Q: What is the target?

A: It is serine carboxypeptidase-like 18 from rosids, or possibly one domain of it. All structures and binding effects discussed here are predicted rather than measured.

Q: The target sequence is: MHGQRCSCWYWILLLKDHQGFKTGDMKHAISCYNFLRKSHTKFISNPLYIAGDSYSGMIVPIITQAISDDIEAKRVLNLKGYLLGNPFTDAKFDGNSKIIYYNRMALISDELYESAKSNCKQEYIDVEISNRMCVKDLQTISECTAHINTMRILEPYCPSELPDVRKYLLGTHEDSLHLSDGYPQFGCRNYYCYLCKVWATDISVQKALHIRKGTIKEWGTIKEWVRCNKSMDYDYDVASVVSYHLCLNTRGYRALIYSGDHDLAVTYGRTESWIKSLNLSIVDDWRPWIVDGQVAGYSREYGNNFTFATVKGAGHTAPEYKPKESFSMFKRWISQKPL

The starting minibinder, 94 residues long, is: SNYMESLFDLMNMDFDSEDASVDMLFFGWNEDEAFAHVPALSGDTIFTITAHADDDGLDSEIVLDDGESSEELEAIMEKVLEQLIKVAEDLYND

Folding the sequences together gives this model.
Amino acid sequence: MHGQRCSCWYWILLLKDHQGFKTGDMKHAISCYNFLRKSHTKFISNPLYIAGDSYSGMIVPIITQAISDDIEAKRVLNLKGYLLGNPFTDAKFDGNSKIIYYNRMALISDELYESAKSNCKQEYIDVEISNRMCVKDLQTISECTAHINTMRILEPYCPSELPDVRKYLLGTHEDSLHLSDGYPQFGCRNYYCYLCKVWATDISVQKALHIRKGTIKEWGTIKEWVRCNKSMDYDYDVASVVSYHLCLNTRGYRALIYSGDHDLAVTYGRTESWIKSLNLSIVDDWRPWIVDGQVAGYSREYGNNFTFATVKGAGHTAPEYKPKESFSMFKRWISQKPL
Amino acid sequence: SNYMESLFDLMNMDFDSEDASVDMLFFGWNEDEAFAHVPALSGDTIFTITAHADDDGLDSEIVLDDGESSEELEAIMEKVLEQLIKVAEDLYND
């Protein structure tokens, strides 16, 4: 009896959120990518996906397009698409989306929302200080929402900052470690993150590592950037990457964009708004997706395999708060199955 | 399959430290081998990490390809290697 193992070989570029990614860092990413191509030629036919979350939402589309534009890279790499979790896409729109989100989630009243909408003319970021009614409404909103956890509105508010883990582990000259404020409070999620960091650092210090110096013989560089649509002229020091998503979709690359619907740092409504601005055709309209018989979130499929999904009850970012659901989403999507 | 769960775990690991982080990873795998290529964005430090599992066991390696390492970067690379080993083992057993 002949069984056929269905193995999909994937390359995933993961861009972790680590402070703002600057446009100049694209040169380093492409150089490392070309090194990888030369060093691991037996993998070059495997499907390649680029992934990231949060601030990497500004970078992943740029890198993905750079790979697509590089004739040498495109010839030797099987680029298929990209995945973004809770992504920043345009730094200027965050504040405006938050006011709408507060109202949708009952964090401010309809009356306060309508007052702010009227007095601020729906502009909540670039507000003239002389517009005293708008400023007053925004102050009231700020007071109403001051104690909401921005990473997930369902989490406890935790005002304490995380302590310096290295100081605690190294037993530094500061005796105030056991007396200091700044410990995460018990029951807060960052208290668990603090404990996890203590364990990981302690274990890693105890292990022996063997590292050999390698040689990078040839570096590819991006000499030219070919834009997807010649009517769109964007600098590499960009304030927005929305046009990159449209360009990549036009070229037929797959996209998964997902948002925790309780994320206040990057609201799902902000993400939905820029996706709508792409004017893509809708292939499968807003519907629930299911894990173990329960609604895990909602999704919409657009033309050329562009998927937007929410993860129900998740924060910033969805895998941290809803790991089972997020894994099911990843597995279905990467395997080219419906959510 | 087990290797997809191990891969998902790698994608979601916390690589933060005060002095070092991993902003970018390249992964590759086939039926019995996995690798990671880890450029550090600041300082131009680059590692290649491989893991291979077969009937004879596990073979793994961390190579400093460019730049300067640090204790913090090496700790992060060990975390990446540990998870990559799980991916390689799961690929072999799949």

Where does it sit?

A: The binder's first strand pairs with the target's backbone from Ile12 to Lys16. Its first helix rests on a hydrophobic patch around target Pro319, Phe327 and Phe330. Each step is compared with the parent, the best design so far.

Q: Do F8L and L64W together strengthen binding?

A: No, predicted binding gets weaker. In the parent, helix residue Phe8 covers that patch, and Leu64, in the fourth strand, makes backbone hydrogen bonds with target Arg212 and Gly214. The variant cannot be placed reliably, and neither substitution can be blamed alone.

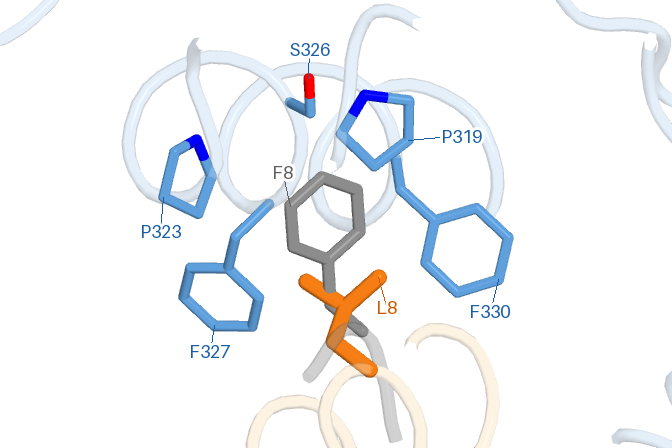
F8L is shown near target Pro319, Phe327 and Phe330, with the old side chain gray, the new one orange and target residues blue. Throughout, dashed lines are the polar contacts of just the one model drawn; some don't hold up in repeat predictions, and the text doesn't count them.

Q: Are F27I and D66E likely to make the binder stickier?

A: Yes, it is predicted to be stickier, and this becomes the parent. Binder Ile27, in the first strand, keeps the backbone hydrogen bond to target Ile12 but loses phenylalanine's packing there. Position 66, in the fourth strand, gives up a faint contact with target Trp219, and the binder shifts. These contacts do not explain the gain.

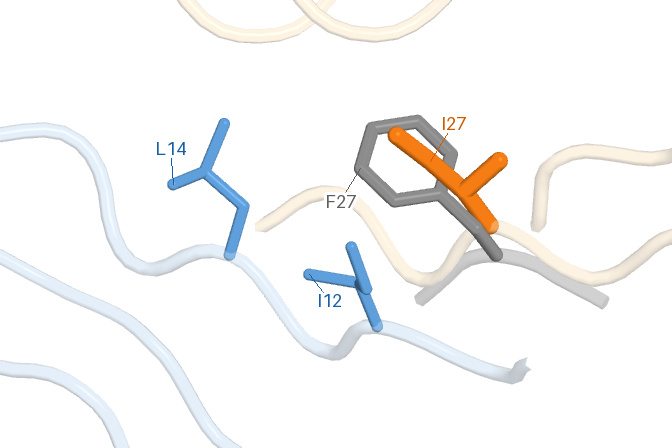
F27I is shown beside target Ile12 and Leu14.

Q: Can you tell me whether E31D with A40L improves or worsens binding?

A: It greatly worsens predicted binding. The parent's loop residue Glu31 lies against target Trp9, while Ala40, in the second strand, has no stable contact. No dependable pose emerges to show whether the shorter acid or the bulkier leucine is responsible.

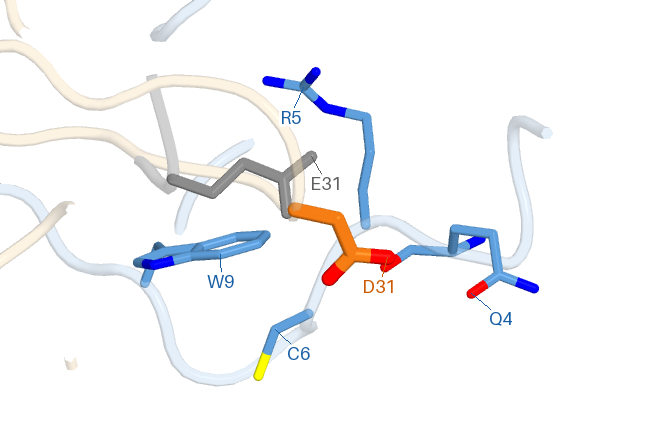
E31D is overlaid on the parent's pose near target Arg5 and Trp9.

Q: Does M24L confer improved recognition of the target?

A: No, modelled recognition worsens. This first-strand position trades target Cys32 for Leu14, while binder Leu25 loses its own packing on Leu14 as the pose moves. Branched leucine may fit less easily here than flexible methionine.

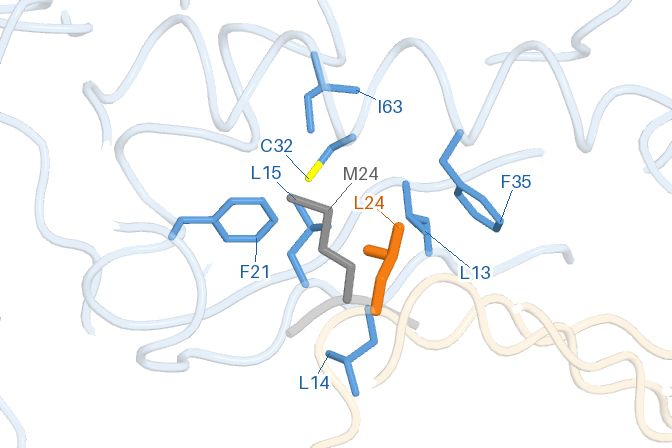
M24L is shown among target Leu13, Leu14, Leu15 and Cys32.

Q: Do D23F and E33I strengthen binding?

A: No, computed binding weakens. Binder position 23, in the first strand, switches its backbone hydrogen bond from target Lys16 to Leu15, and loop position 33 loses its salt bridge to target Lys42. Binder Ile27 also loses its backbone bond, suggesting disturbed strand pairing.

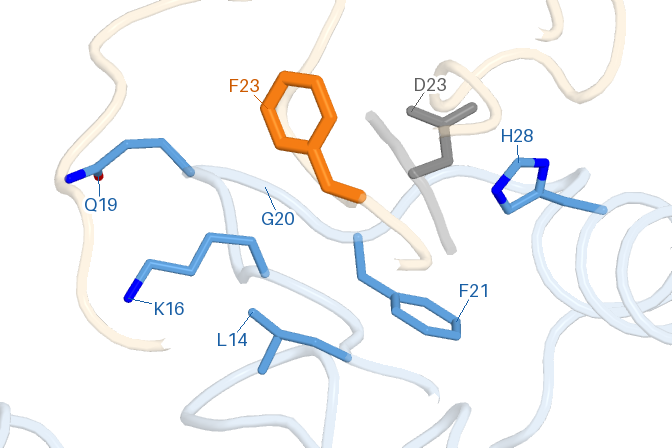
D23F is shown near target Lys16, Phe21 and His28.

Q: Is N30I likely to make the binder stickier?

A: No, it is expected to be less sticky. Like asparagine, isoleucine at this first-strand position touches target Trp9 and Phe43, and it adds Lys42. However, binder Trp29 comes away from target Ile12, which may outweigh the added contact.

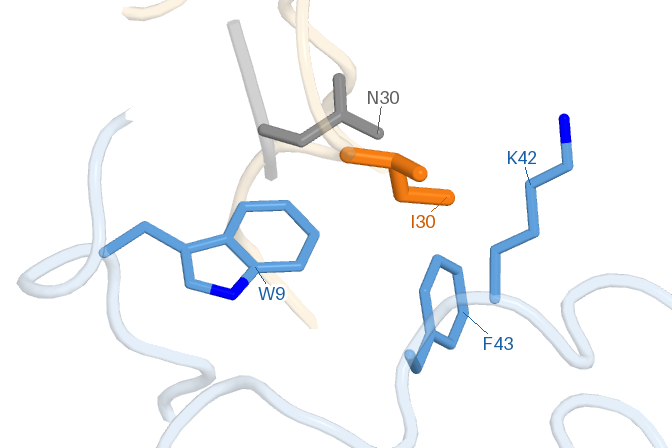
N30I is shown near target Trp9, Lys42 and Phe43, with the parent overlaid on the new pose.

Q: Do Y3I and L25V improve or worsen binding?

A: They worsen it in the prediction. In the binder's first helix, Ile3 reaches target Phe327, where tyrosine had no lasting contact. In the strand, Val25 still touches target Leu14 but loses the backbone hydrogen bond. The pose changes too, taking binder Phe8 off target Pro319.

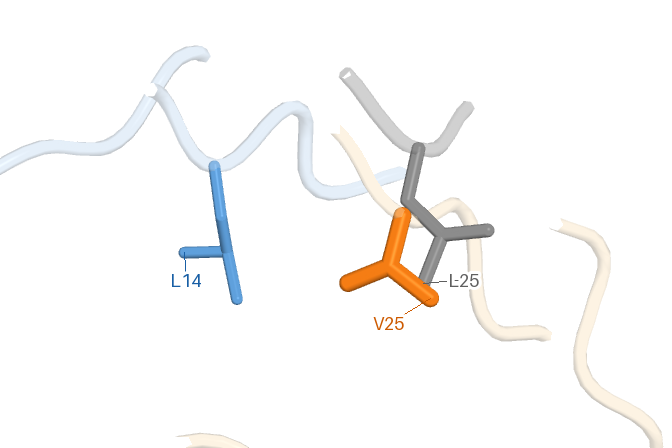
L25V is shown beside target Leu14.

Q: Does D19F improve recognition?

A: No, predicted recognition worsens. Neither side chain at this loop position holds a target contact, so the effect is probably indirect. The binder moves, and its Met11 and Ile27 lose their hydrogen bonds to target Lys16 and Ile12, respectively.

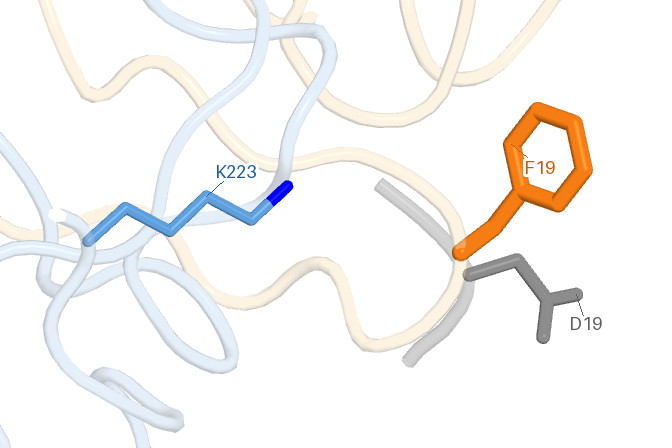
D19F is shown with target Lys223.

Q: Do M11Q and L91V strengthen binding?

A: No, modelled binding gets weaker. Met11, in the binder's first helix, nestles against target Ile12, Leu14 and Phe330, whereas glutamine only grazes the target. Its polar amide plausibly suits that greasy surface less well. The cause is uncertain, since second-helix position 91 also changes, from brushing target Trp9 to making a backbone hydrogen bond to Arg5.

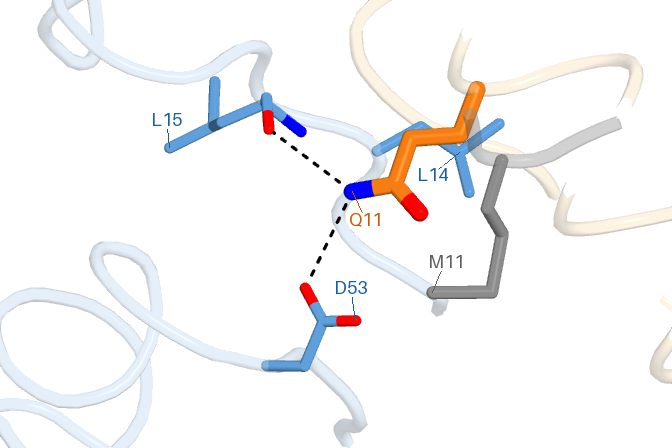
M11Q is shown near target Leu14, Leu15 and Asp53, with the parent overlaid on the new pose.

Q: Are D23L and L25T likely to make it stickier?

A: No, it is predicted to be far less sticky, with no reliable placement. The parent's Asp23 and Leu25 pair with the backbone of target Lys16 and Leu14. Smaller, polar threonine may pack poorly on Leu14, though its effect cannot be separated from that of D23L.

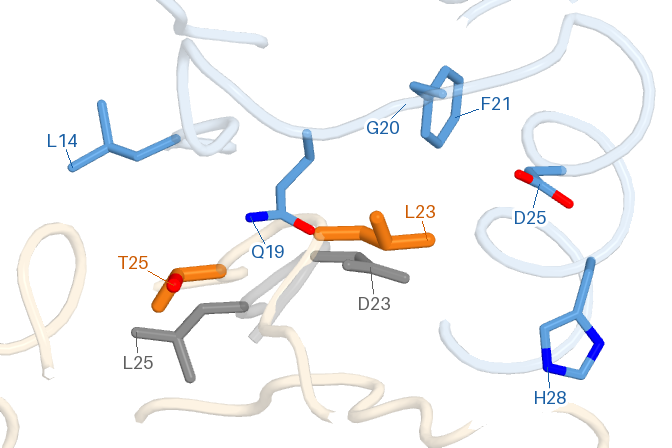
D23L and L25T are shown near target Leu14, Phe21 and His28.

Q: Can you tell me whether F26L improves or worsens binding?

A: It improves predicted binding and is carried forward. Leucine at this first-strand position retains the contacts with target Trp11, Leu13 and Leu36 and adds target Cys32 and Phe35. It may settle into this hydrophobic pocket better than a rigid ring does.

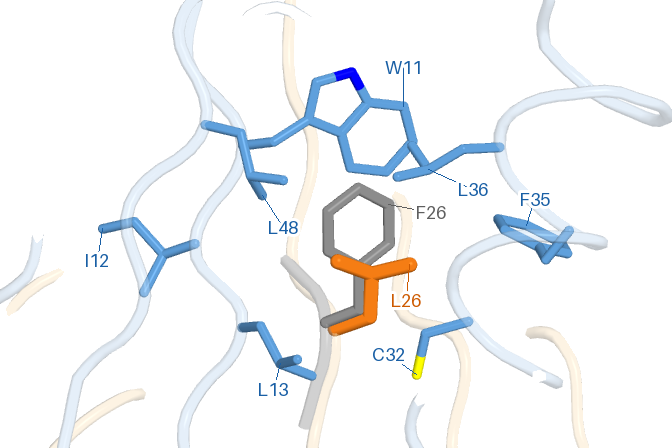
F26L is shown among target Trp11, Leu13, Cys32, Phe35 and Leu36.

Q: Do D23I and E33D confer improved recognition?

A: No, computed recognition worsens sharply, and the pose is uncertain. In this parent, Asp23 bonds with the backbone of target Lys16, while Glu33 has no consistent partner. Each replacement of Asp23 has been hydrophobic and has fared worse, hinting at a polar preference, but each came with another substitution.

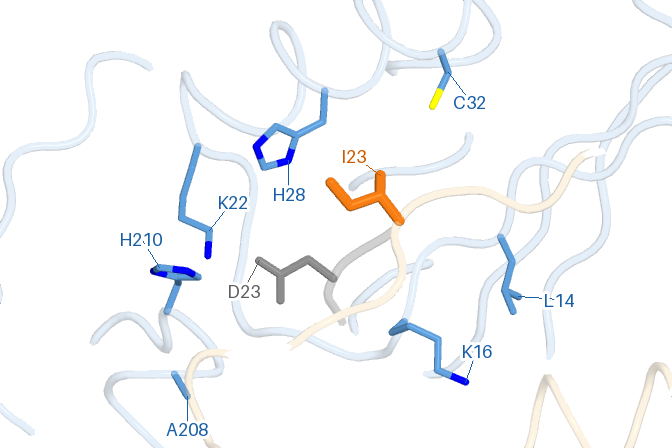
D23I is overlaid on the parent's pose near target Leu14, Lys16 and His28.

Q: Does N30Y strengthen binding?

A: No, predicted binding stays about the same, so the parent stands. Tyrosine keeps target Phe43 and exchanges Trp9 for Lys42, while a shift brings binder Leu7 against target Ile12. The gains and losses may cancel.

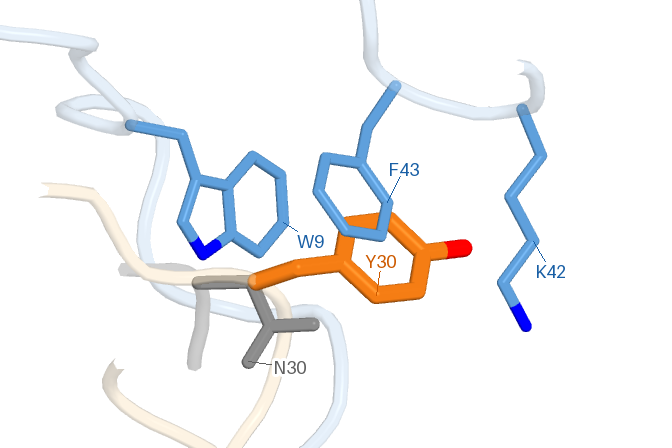
N30Y is shown near target Trp9, Lys42 and Phe43.

Q: Are F35E and A40V likely to make the binder stickier?

A: No, it is expected to be much less sticky. In the binder's second strand, position 35 keeps target Trp11 but swaps His40 for Trp9, and position 40 leaves target His28. The first helix's contacts also rearrange. A charge among aromatic rings may be costly, though the valine could contribute.

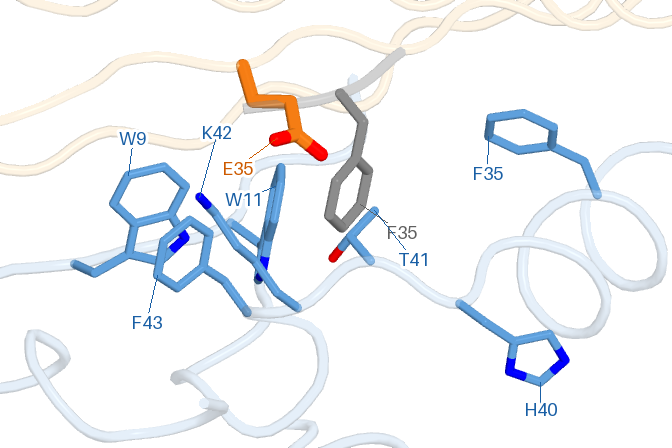
Binder F35E is shown near target Trp9, Trp11 and His40.

Q: Does F8K improve or worsen binding?

A: It worsens predicted binding severely, leaving no trustworthy pose. Binder Phe8 normally lies against target Pro319, Ser326, Phe327 and Phe330. Lysine removes the ring and brings a charge to this largely nonpolar patch, which probably explains the loss.

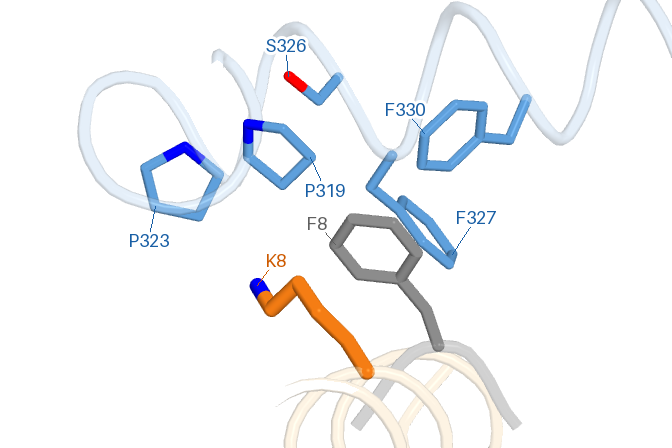
F8K is shown near target Pro319, Ser326, Phe327 and Phe330.

Q: Does F15L improve recognition?

A: Yes, modelled recognition improves, making this the parent. The loop phenylalanine had no persistent contact, and leucine only skims target Lys16. The benefit may come from the altered pose, in which binder Trp29 meets target Trp11 and binder Glu31 meets target Tyr10.

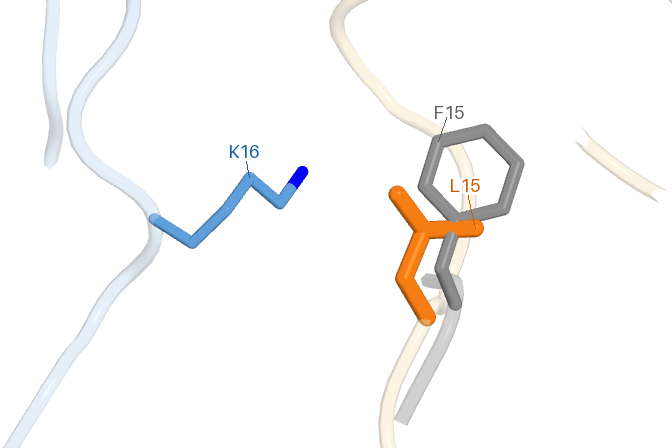
F15L is shown near target Lys16, with the preceding parent overlaid on the new pose.

Q: Do M4V and M24L strengthen binding?

A: No, predicted binding gets far weaker. First-helix position 4 keeps target Phe327 but trades Lys331 for Pro319 and Phe330. Position 24 adds target Leu13 and Cys32 to Leu15. Meanwhile, binder Phe8 loses target Pro319 and Ser326, which may matter more. M24L was already unfavorable alone, so valine's share is unclear.

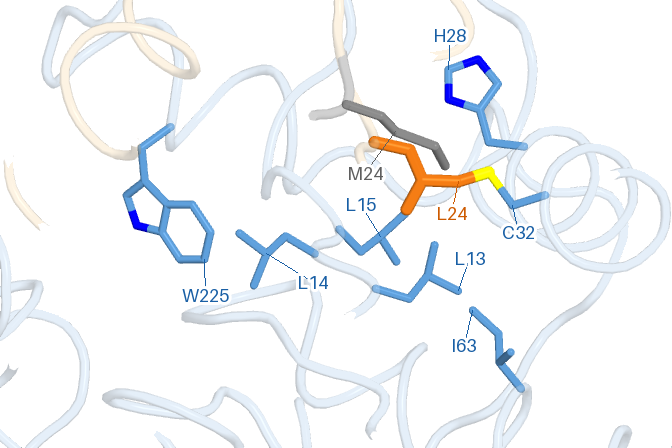
M24L is shown among target Leu13, Leu15 and Cys32.

Q: Which design ranks best overall?

A: The one carrying F15L, F26L, F27I and D66E. It is predicted to bind far better than the start, with a confidently modelled interface.

Its sequence is: SNYMESLFDLMNMDLDSEDASVDMLLIGWNEDEAFAHVPALSGDTIFTITAHADDDGLDSEIVLDEGESSEELEAIMEKVLEQLIKVAEDLYND

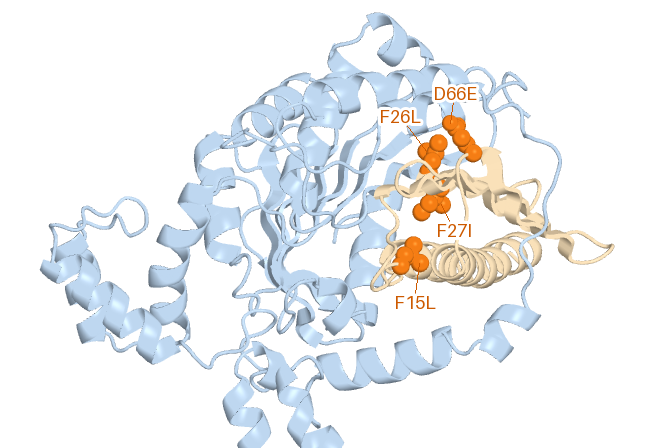
The whole complex is shown with the target pale blue, the binder pale orange and the side chains from F15L, F26L, F27I and D66E as orange spheres.

Q: What does this target want from a binder?

A: The predictions favor a paired strand backed by hydrophobic packing. Binder Asp23, Leu25, Ile27 and Trp29 make backbone hydrogen bonds with target Lys16, Leu14, Ile12 and Tyr10, respectively. Along that strand, leucine is preferred to phenylalanine at 26 and methionine to leucine at 24. At 30, asparagine and tyrosine fare alike, while isoleucine fares worse.

In the binder's first helix, the predictions favor aromatic Phe8 against target Phe327 and Phe330, flanked by flexible, nonpolar Met4 and Met11. In the following loop, they prefer leucine to phenylalanine at 15.

They argue against lysine at binder position 8 and phenylalanine at 19. More tentatively, because the substitutions came in pairs, they disfavor hydrophobic residues at 23, smaller ones at 25, and polar or charged ones at 11 and 35. Extra contacts appear to be worth little if they cost the strand its pairing or pull Phe8 off its patch.